User: The target is the MobA/VirD2-like nuclease domain-containing protein from Enterobacterales.

Target sequence: MKGMQKIKRGKSFAGVAQYALKPGAHHKCDPVVIGGNMLGDSALELVAEFDRSKQLRPDVQKPIWHNSLRLPQGESLTNEQWKRIADDYMKRMGFGDTHLRCYVLHDDQAGQHIHIIVVV

Starting nanobody, numbered sequentially along the chain: QVQLVESGGGLVQAGGTLKLSCAASGSIDGIFSMAWYRQAPGKQRELVASILSNGRTNYADSVKGRFTISKDNAENTLYLRMNSLKPEDTAVYYCKALEILGYDIASYWGQGTQVTVSS

Here is the predicted structure of the unmutated complex.
């Protein structure tokens, strides 16, 4: 499957969200949530939101899917363009509208990329 | 590789209409987004309109209600219908396509077509 990174099974949502939202020495600006169907704008808020959703069905294990897409160096997209691209990507990968997801934009020395985090 | 060729530019009076075309050829099956950008002299290139493979569109505020992006999938041709043209629409218009290649997004550009709107 083009554009897909290895599924990171066995990782916690907290671990993946903290990784994606961690400020880095190479970032031009802090990572930012630019889309998805979750309300949180920080790792802490996203984790709380995930935990609330898990309480509805605590007997169901929900694995985490994580992928990223990188734009060529020297190019940029608006947040709206990135959101629309990520939404289309989710549909092409077969994820339904009810799978929790968030899109985290990174802008580093190599250019822009997004992390797409999905609760399966 | 993807090749993009624009046409349909020219000189038009303010209030006029133009239709730009962008013919896409080559390995185009992986294209998931196409767009029109424009660059006026001394300015940075800016997004005008975009369309996803599922038909969803997006427009810059400056052109909403005046411009319409569309794609003919049978002819692999992207269009921009420009109505109510203003002198500030004068620019070179570029076609862009995006493709996912593994973990990267590949970007392809046409050579551009000049649009000049006289007052």
């Amino acid at each position: 499957m083009k554009g897909m990174q290895k599924i990171k099974r066995g990782k916690s949502f907290a671990g993946v969200a903290q990784y994606a939202l961690k400020p880095g020495a190479h970032h031009k600006c802090d990572p930012v949530v630019i889309g998805g169907n979750m309300l949180g704008d920080s790792a802490l808020e996203l984790v709380a939101e995930f935990d609330r959703s898990k309480q509805l069905r605590p007997d169901v294990q929900k694995p985490i899917w994580h992928n990223s897409l990188r734009l060529p160096q020297g190019e940029s997209l608006t947040n709206e363009q990135w959101k629309r691209i990520a939404d289309d990507y989710m549909k092409r990968m077969g994820f339904g509208d009810t799978h929790l997801r968030c899109y985290v934009l990174h802008d580093d020395q190599a250019g822009q990329h997004i992390h797409i985090i999905v609760v399966v | 590789q993807v090749q993009l060729v624009e046409s349909g530019g020219g000189l038009v009076q303010a209030g006029g209409t133009l239709k730009l075309s962008c013919a896409a050829s080559g390995s185009i099956d992986g294209i998931f987004s196409m767009a029109w950008y424009r660059q006026a002299p001394g300015k940075q290139r800016e997004l005008v309109a975009s369309i996803l493979s599922n038909g969803r569109t997006n427009y810059a505020d400056s052109v909403k209600g005046r411009f319409t992006i569309s794609k003919d999938n049978a002819e692999n041709t992207l269009y921009l219908r420009m109505n109510s043209l203003k002198p500030e629409d004068t620019a070179v218009y570029y076609c862009k396509a995006l493709e996912i290649l593994g973990y990267d997004i590949a970007s392809y550009w046409g050579q551009g077509t000049q649009v000049t709107v006289s007052s």

Expert: All structures and effects on binding here are a prediction model's estimates, not measurements.

User: What does p.Asn54Asp do in the binder's CDR2?

Expert: It ranks about the same, so the parent sequence stays. Neither version has a reliable predicted placement on the target, leaving no contacts to compare.

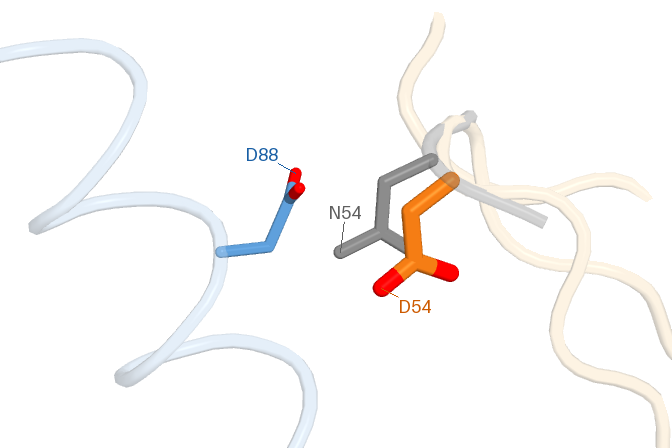
Close-up of p.Asn54Asp with target Asp88, the old side chain gray, the new one orange and target residues blue. The close-ups each come from a single predicted structure, whose polar contacts are dashed; only those that persist from model to model count as bonds in the text.

User: And p.Ser107Asp, in CDR3?

Expert: It ranks worse and is dropped. The mutation adds a negative charge, but with both poses uncertain, contacts cannot explain the result.

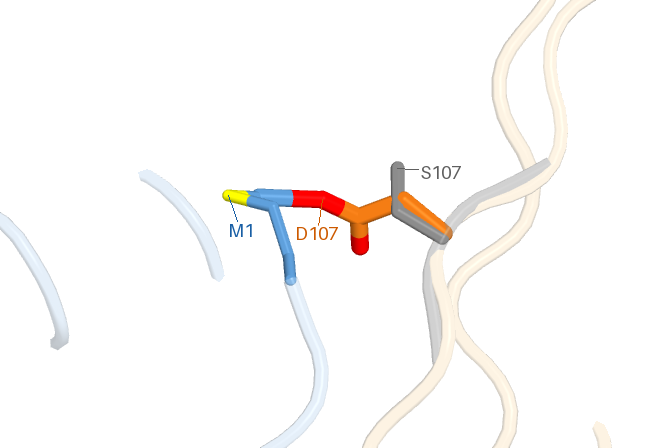
The p.Ser107Asp site with target Met1, the old binder laid onto the new pose.

User: How about p.Ile105Leu, also in CDR3?

Expert: This ranks worse too. Leucine differs from isoleucine only in where it branches, and again there is no dependable pose to interpret.

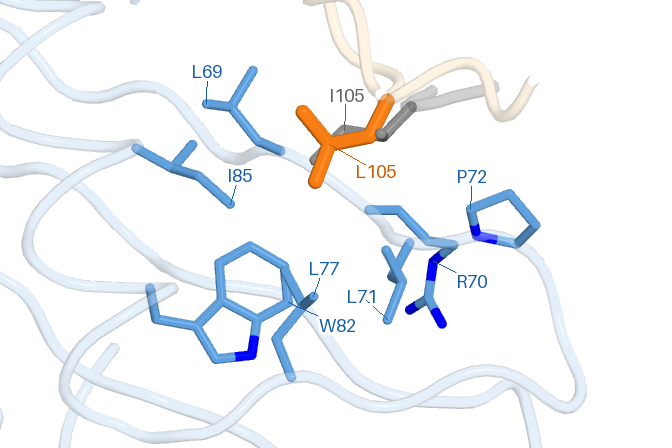
Close-up of p.Ile105Leu with target Leu69, Arg70, Leu71 and Trp82.

User: What about p.Leu52Tyr in CDR2?

Expert: It ranks better and becomes the parent sequence. A credible pose now emerges, with Tyr52 lying against the target's helical Arg84. An aromatic ring offers arginine a broad, flat surface, which may help settle the binder.

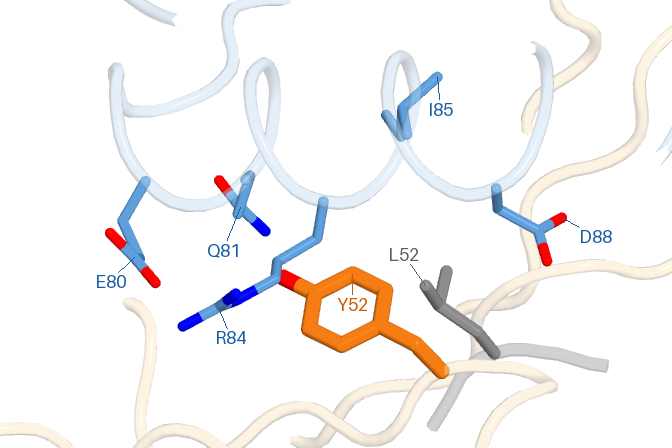
Close-up of p.Leu52Tyr with target Gln81, Arg84 and Ile85.

User: What happens with p.Phe32Asp + p.Tyr52Phe + p.Lys96Tyr?

Expert: The trio ranks far worse, and the pose becomes uncertain. In the parent sequence, CDR1's Phe32 touches target Ile85, Tyr52 meets Arg84, and CDR3's Lys96 forms a salt bridge with Glu75. Putting a charge beside a hydrophobic residue or removing the salt bridge could be costly, but no single mutation can be blamed.

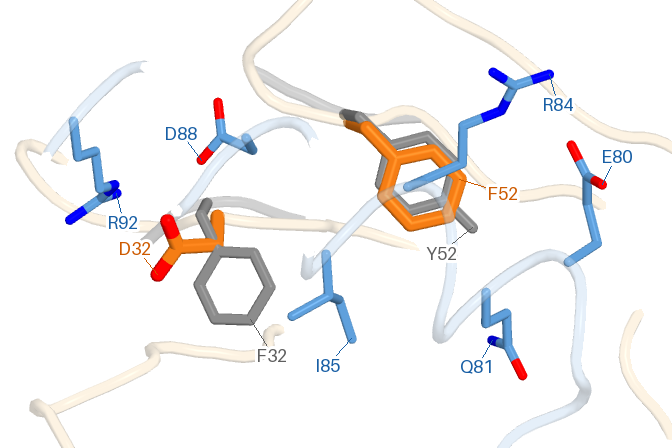
The p.Tyr52Phe and p.Phe32Asp sites with target Arg84 and Ile85, the variant laid onto the earlier pose.

User: And p.Phe32Trp + p.Ser53Glu + p.Ile105Trp?

Expert: That also ranks far worse, with no trustworthy pose. Besides Phe32's contact with Ile85, the parent sequence has CDR2's Ser53 hydrogen-bonded to target Asp88. Its Ile105 nestles among Leu69, Arg70, Leu71 and Trp82, with a backbone hydrogen bond to Arg70. The tryptophans may crowd their sites and glutamate may repel Asp88, though these effects are not separated.

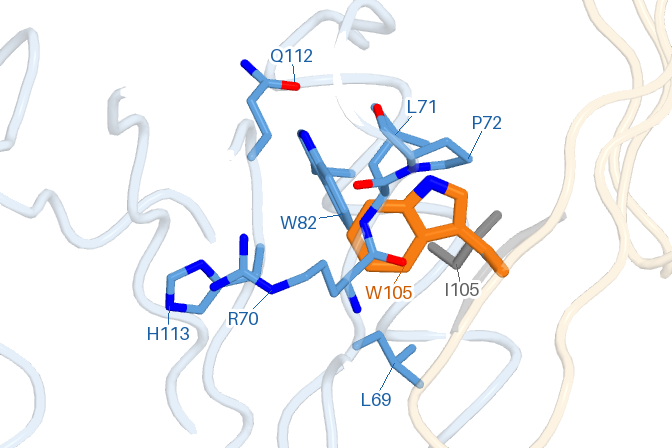
The p.Ile105Trp site with target Leu69, Arg70, Leu71 and Trp82, the variant laid onto the earlier pose.

User: How does p.Ser107Ala fare?

Expert: It ranks better and is carried forward. Ser107 hydrogen-bonds to Glu75 in a target loop, whereas alanine simply rests against it. That bond is apparently dispensable, and the acidic neighbor might explain aspartate's earlier showing, although that pose is uncertain.

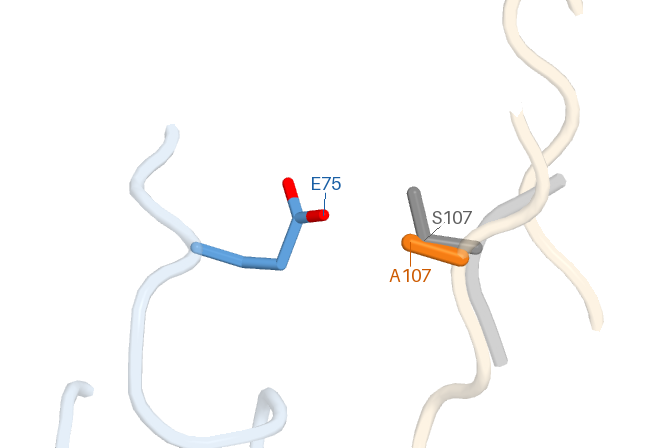
Close-up of p.Ser107Ala with target Glu75.

User: What does p.Ser53Asp do?

Expert: The design ranks worse, so serine stays. Ser53 now hydrogen-bonds to both Asp88 and Arg92 of the target. Aspartate trades those bonds for a salt bridge with Arg92, while binder Tyr103 picks up target Gln5. A negative charge so near Asp88 probably outweighs the gains.

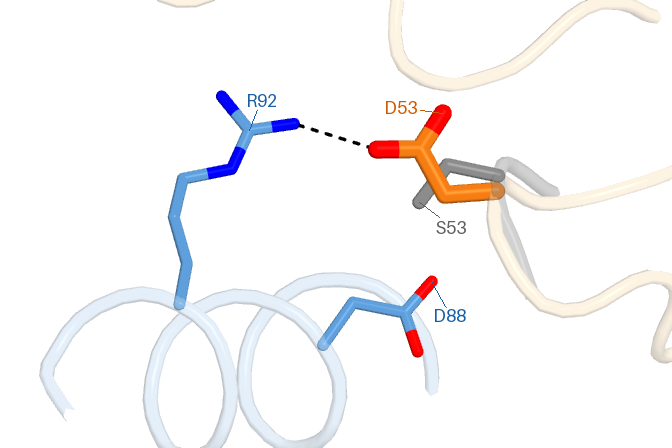
Close-up of p.Ser53Asp with target Asp88 and Arg92.

User: What about p.Ile105Leu on the current parent sequence?

Expert: Once more it ranks worse. Leucine keeps the backbone bond and the contacts with target Arg70, Leu71 and Trp82, but it loses Leu69, as does binder Ile100. Isoleucine's shape seems to fit better, and its branching near the backbone suits strand-like pairing.

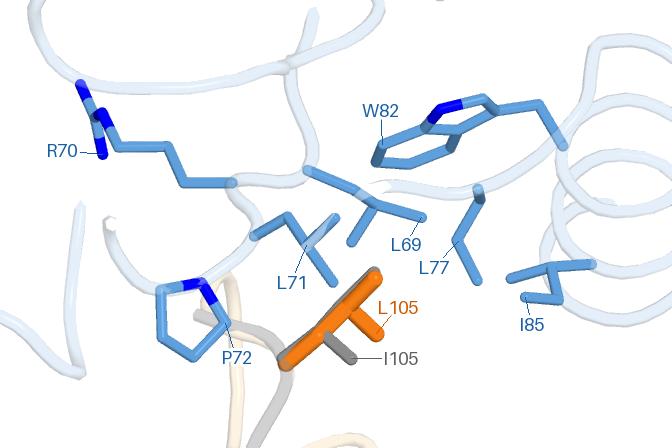
Close-up of p.Ile105Leu with target Leu69, Arg70, Leu71 and Trp82.

User: And p.Leu98Gly in CDR3?

Expert: It ranks far worse. Leu98 sits against target Leu77, and with glycine the model cannot place the binder reliably. Removing the side chain likely both uncovers a hydrophobic patch and loosens the loop.

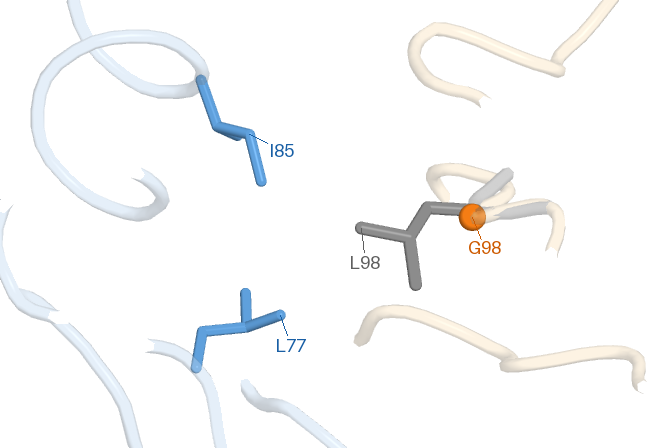
The p.Leu98Gly site with target Leu77 and Ile85, the variant laid onto the earlier pose.

User: What comes of p.Ser53Arg + p.Asn54Ser + p.Tyr103Thr?

Expert: Together they rank better and form the new parent sequence. Arg53 gives up serine's bonds for a backbone hydrogen bond to target Asp88, though its charge lies near Arg92. Where Asn54 only grazes Asp88, Ser54 hydrogen-bonds to it, including through the backbone. Thr103 loses tyrosine's contact with target Asn67 but retains the backbone pairing with Arg70.

Elsewhere, binder Tyr52 gains Gln81 and Ile85, while Phe32 loses Ile85. Closer engagement of Asp88 is a plausible reason for the improvement, but the credit belongs to the set.

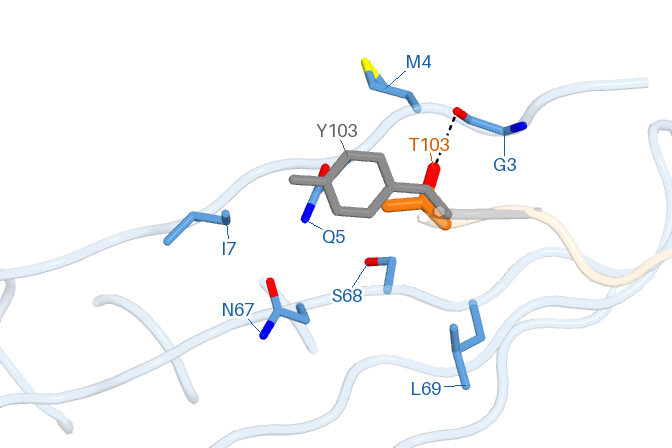
Close-up of p.Tyr103Thr with target Met4, Gln5 and Asn67.

User: How does p.Ser33Leu do in CDR1?

Expert: It ranks better and is kept. Serine scarcely reaches target Ile85, while leucine presses against it, presumably burying more hydrophobic surface. Binder Phe32 regains Ile85 as Tyr52 lets go of it, Asp29 forms a salt bridge with Arg92, and Ser50 hydrogen-bonds to Gln81.

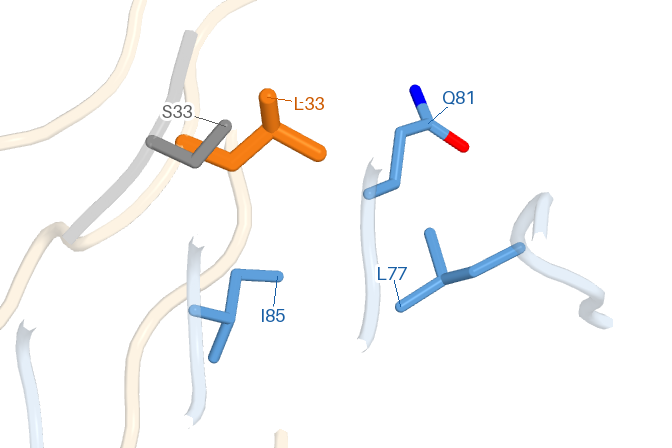
Close-up of p.Ser33Leu with target Leu77, Gln81 and Ile85.

User: What about p.Ile105Trp alone?

Expert: By itself it ranks far worse. Isoleucine's fit among target Leu69, Arg70, Leu71 and Trp82 gives way to an uncertain pose, suggesting that the double ring is too bulky.

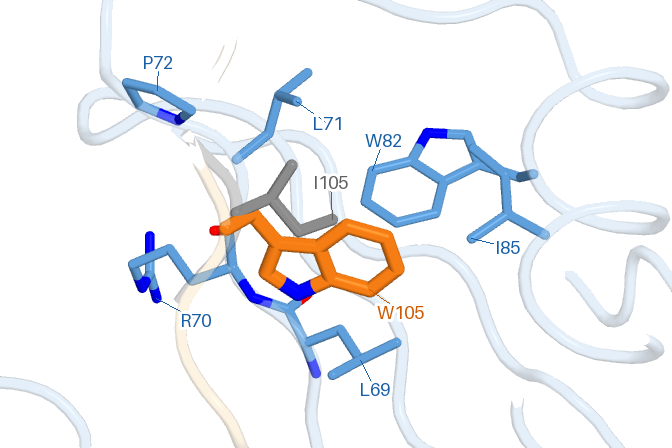
The p.Ile105Trp site with target Leu69, Leu71 and Trp82, the variant laid onto the earlier pose.

User: And p.Ile105Tyr?

Expert: Tyrosine likewise ranks far worse, with no clear pose to replace isoleucine's contacts. Since even leucine falls short, this site appears to select for shape as well as hydrophobicity.

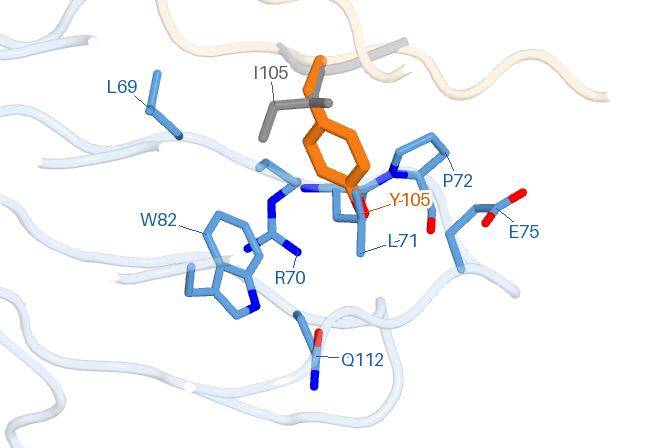
The p.Ile105Tyr site with target Leu69, Leu71 and Trp82, the variant laid onto the earlier pose.

User: What happens with p.Tyr52Phe + p.Ser54Thr + p.Arg56Asn, all in CDR2?

Expert: This combination ranks far worse. Phe52 keeps tyrosine's contacts with target Gln81 and Arg84, but Thr54 loses serine's backbone bond and hardly reaches Asp88. Asn56 stays against Arg84, replacing a like-charge pairing with a hydrogen bond, and binder Arg53 gains a salt bridge with Asp88.

In CDR1, however, Asp29 loses its bridge to Arg92, and Phe32 loses target Asp88 and Tyr89. Those losses may outweigh the improved charge pairing, though the mutation responsible is unknown.

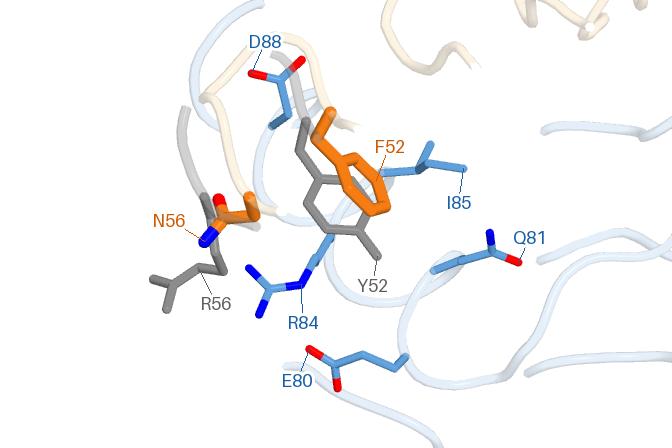
Close-up of p.Tyr52Phe and p.Arg56Asn with target Gln81, Arg84 and Asp88.

User: How about p.Ser50Val in CDR2?

Expert: The result ranks worse. Ser50's hydrogen bond to target Gln81 disappears, and valine finds no lasting contact. The binder's framework Tyr37 also loses its bond to Gln81, and Asn58 leaves Glu80, so this spot seems to favor a small polar group.

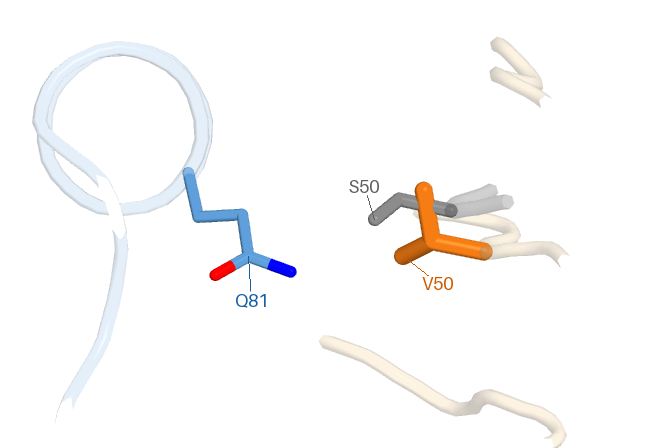
Close-up of p.Ser50Val with target Gln81.

User: And p.Asn58Asp, in the same loop?

Expert: The ranking is essentially unchanged, and the parent sequence stands. Asn58 touches target Glu80, and aspartate puts a like charge beside it. The contacts do not explain why that costs so little.

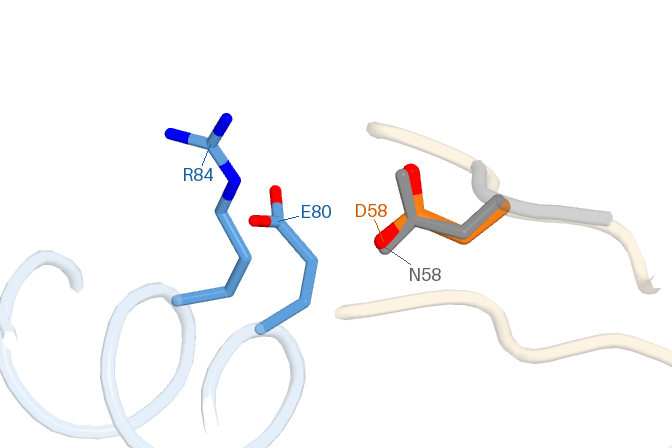
Close-up of p.Asn58Asp with target Glu80 and Arg84.

User: Which design comes out best, and what does this target want?

Expert: The best carries p.Ser33Leu + p.Leu52Tyr + p.Ser53Arg + p.Asn54Ser + p.Tyr103Thr + p.Ser107Ala. It ranks far better than the start, with moderate confidence in its predicted interface.

Its sequence is: QVQLVESGGGLVQAGGTLKLSCAASGSIDGIFLMAWYRQAPGKQRELVASIYRSGRTNYADSVKGRFTISKDNAENTLYLRMNSLKPEDTAVYYCKALEILGTDIAAYWGQGTQVTVSS

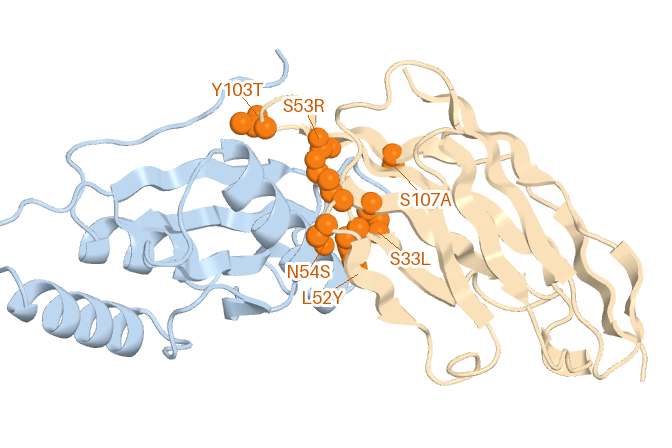
The whole final complex, with the target pale blue, the binder pale orange and side chains that differ from the start as orange spheres.

The predictions favor a CDR3 that pairs its backbone with target Arg70 through positions 103 and 105. Isoleucine is preferred at 105, against Leu69, Leu71 and Trp82, and Leu98 covers Leu71 and Leu77. Beside target Glu75, a small, nonpolar Ala107 does best, while binder Lys96 supplies a salt bridge.

Along the target's helix, they favor hydrophobic Leu33 on Ile85, aromatic Tyr52 on Gln81 and Arg84, and a small polar Ser50 bonding to Gln81. Binder Phe32 also covers Ile85 and Tyr89, and Arg53 and Ser54 engage Asp88, though these are only tested in combinations.

The predictions argue against leucine or aromatic rings at binder position 105, glycine at 98, valine at 50, and aspartate at 53 or 107. On this surface, a new salt bridge appears to be a poor trade when it disturbs existing hydrogen bonds and close packing.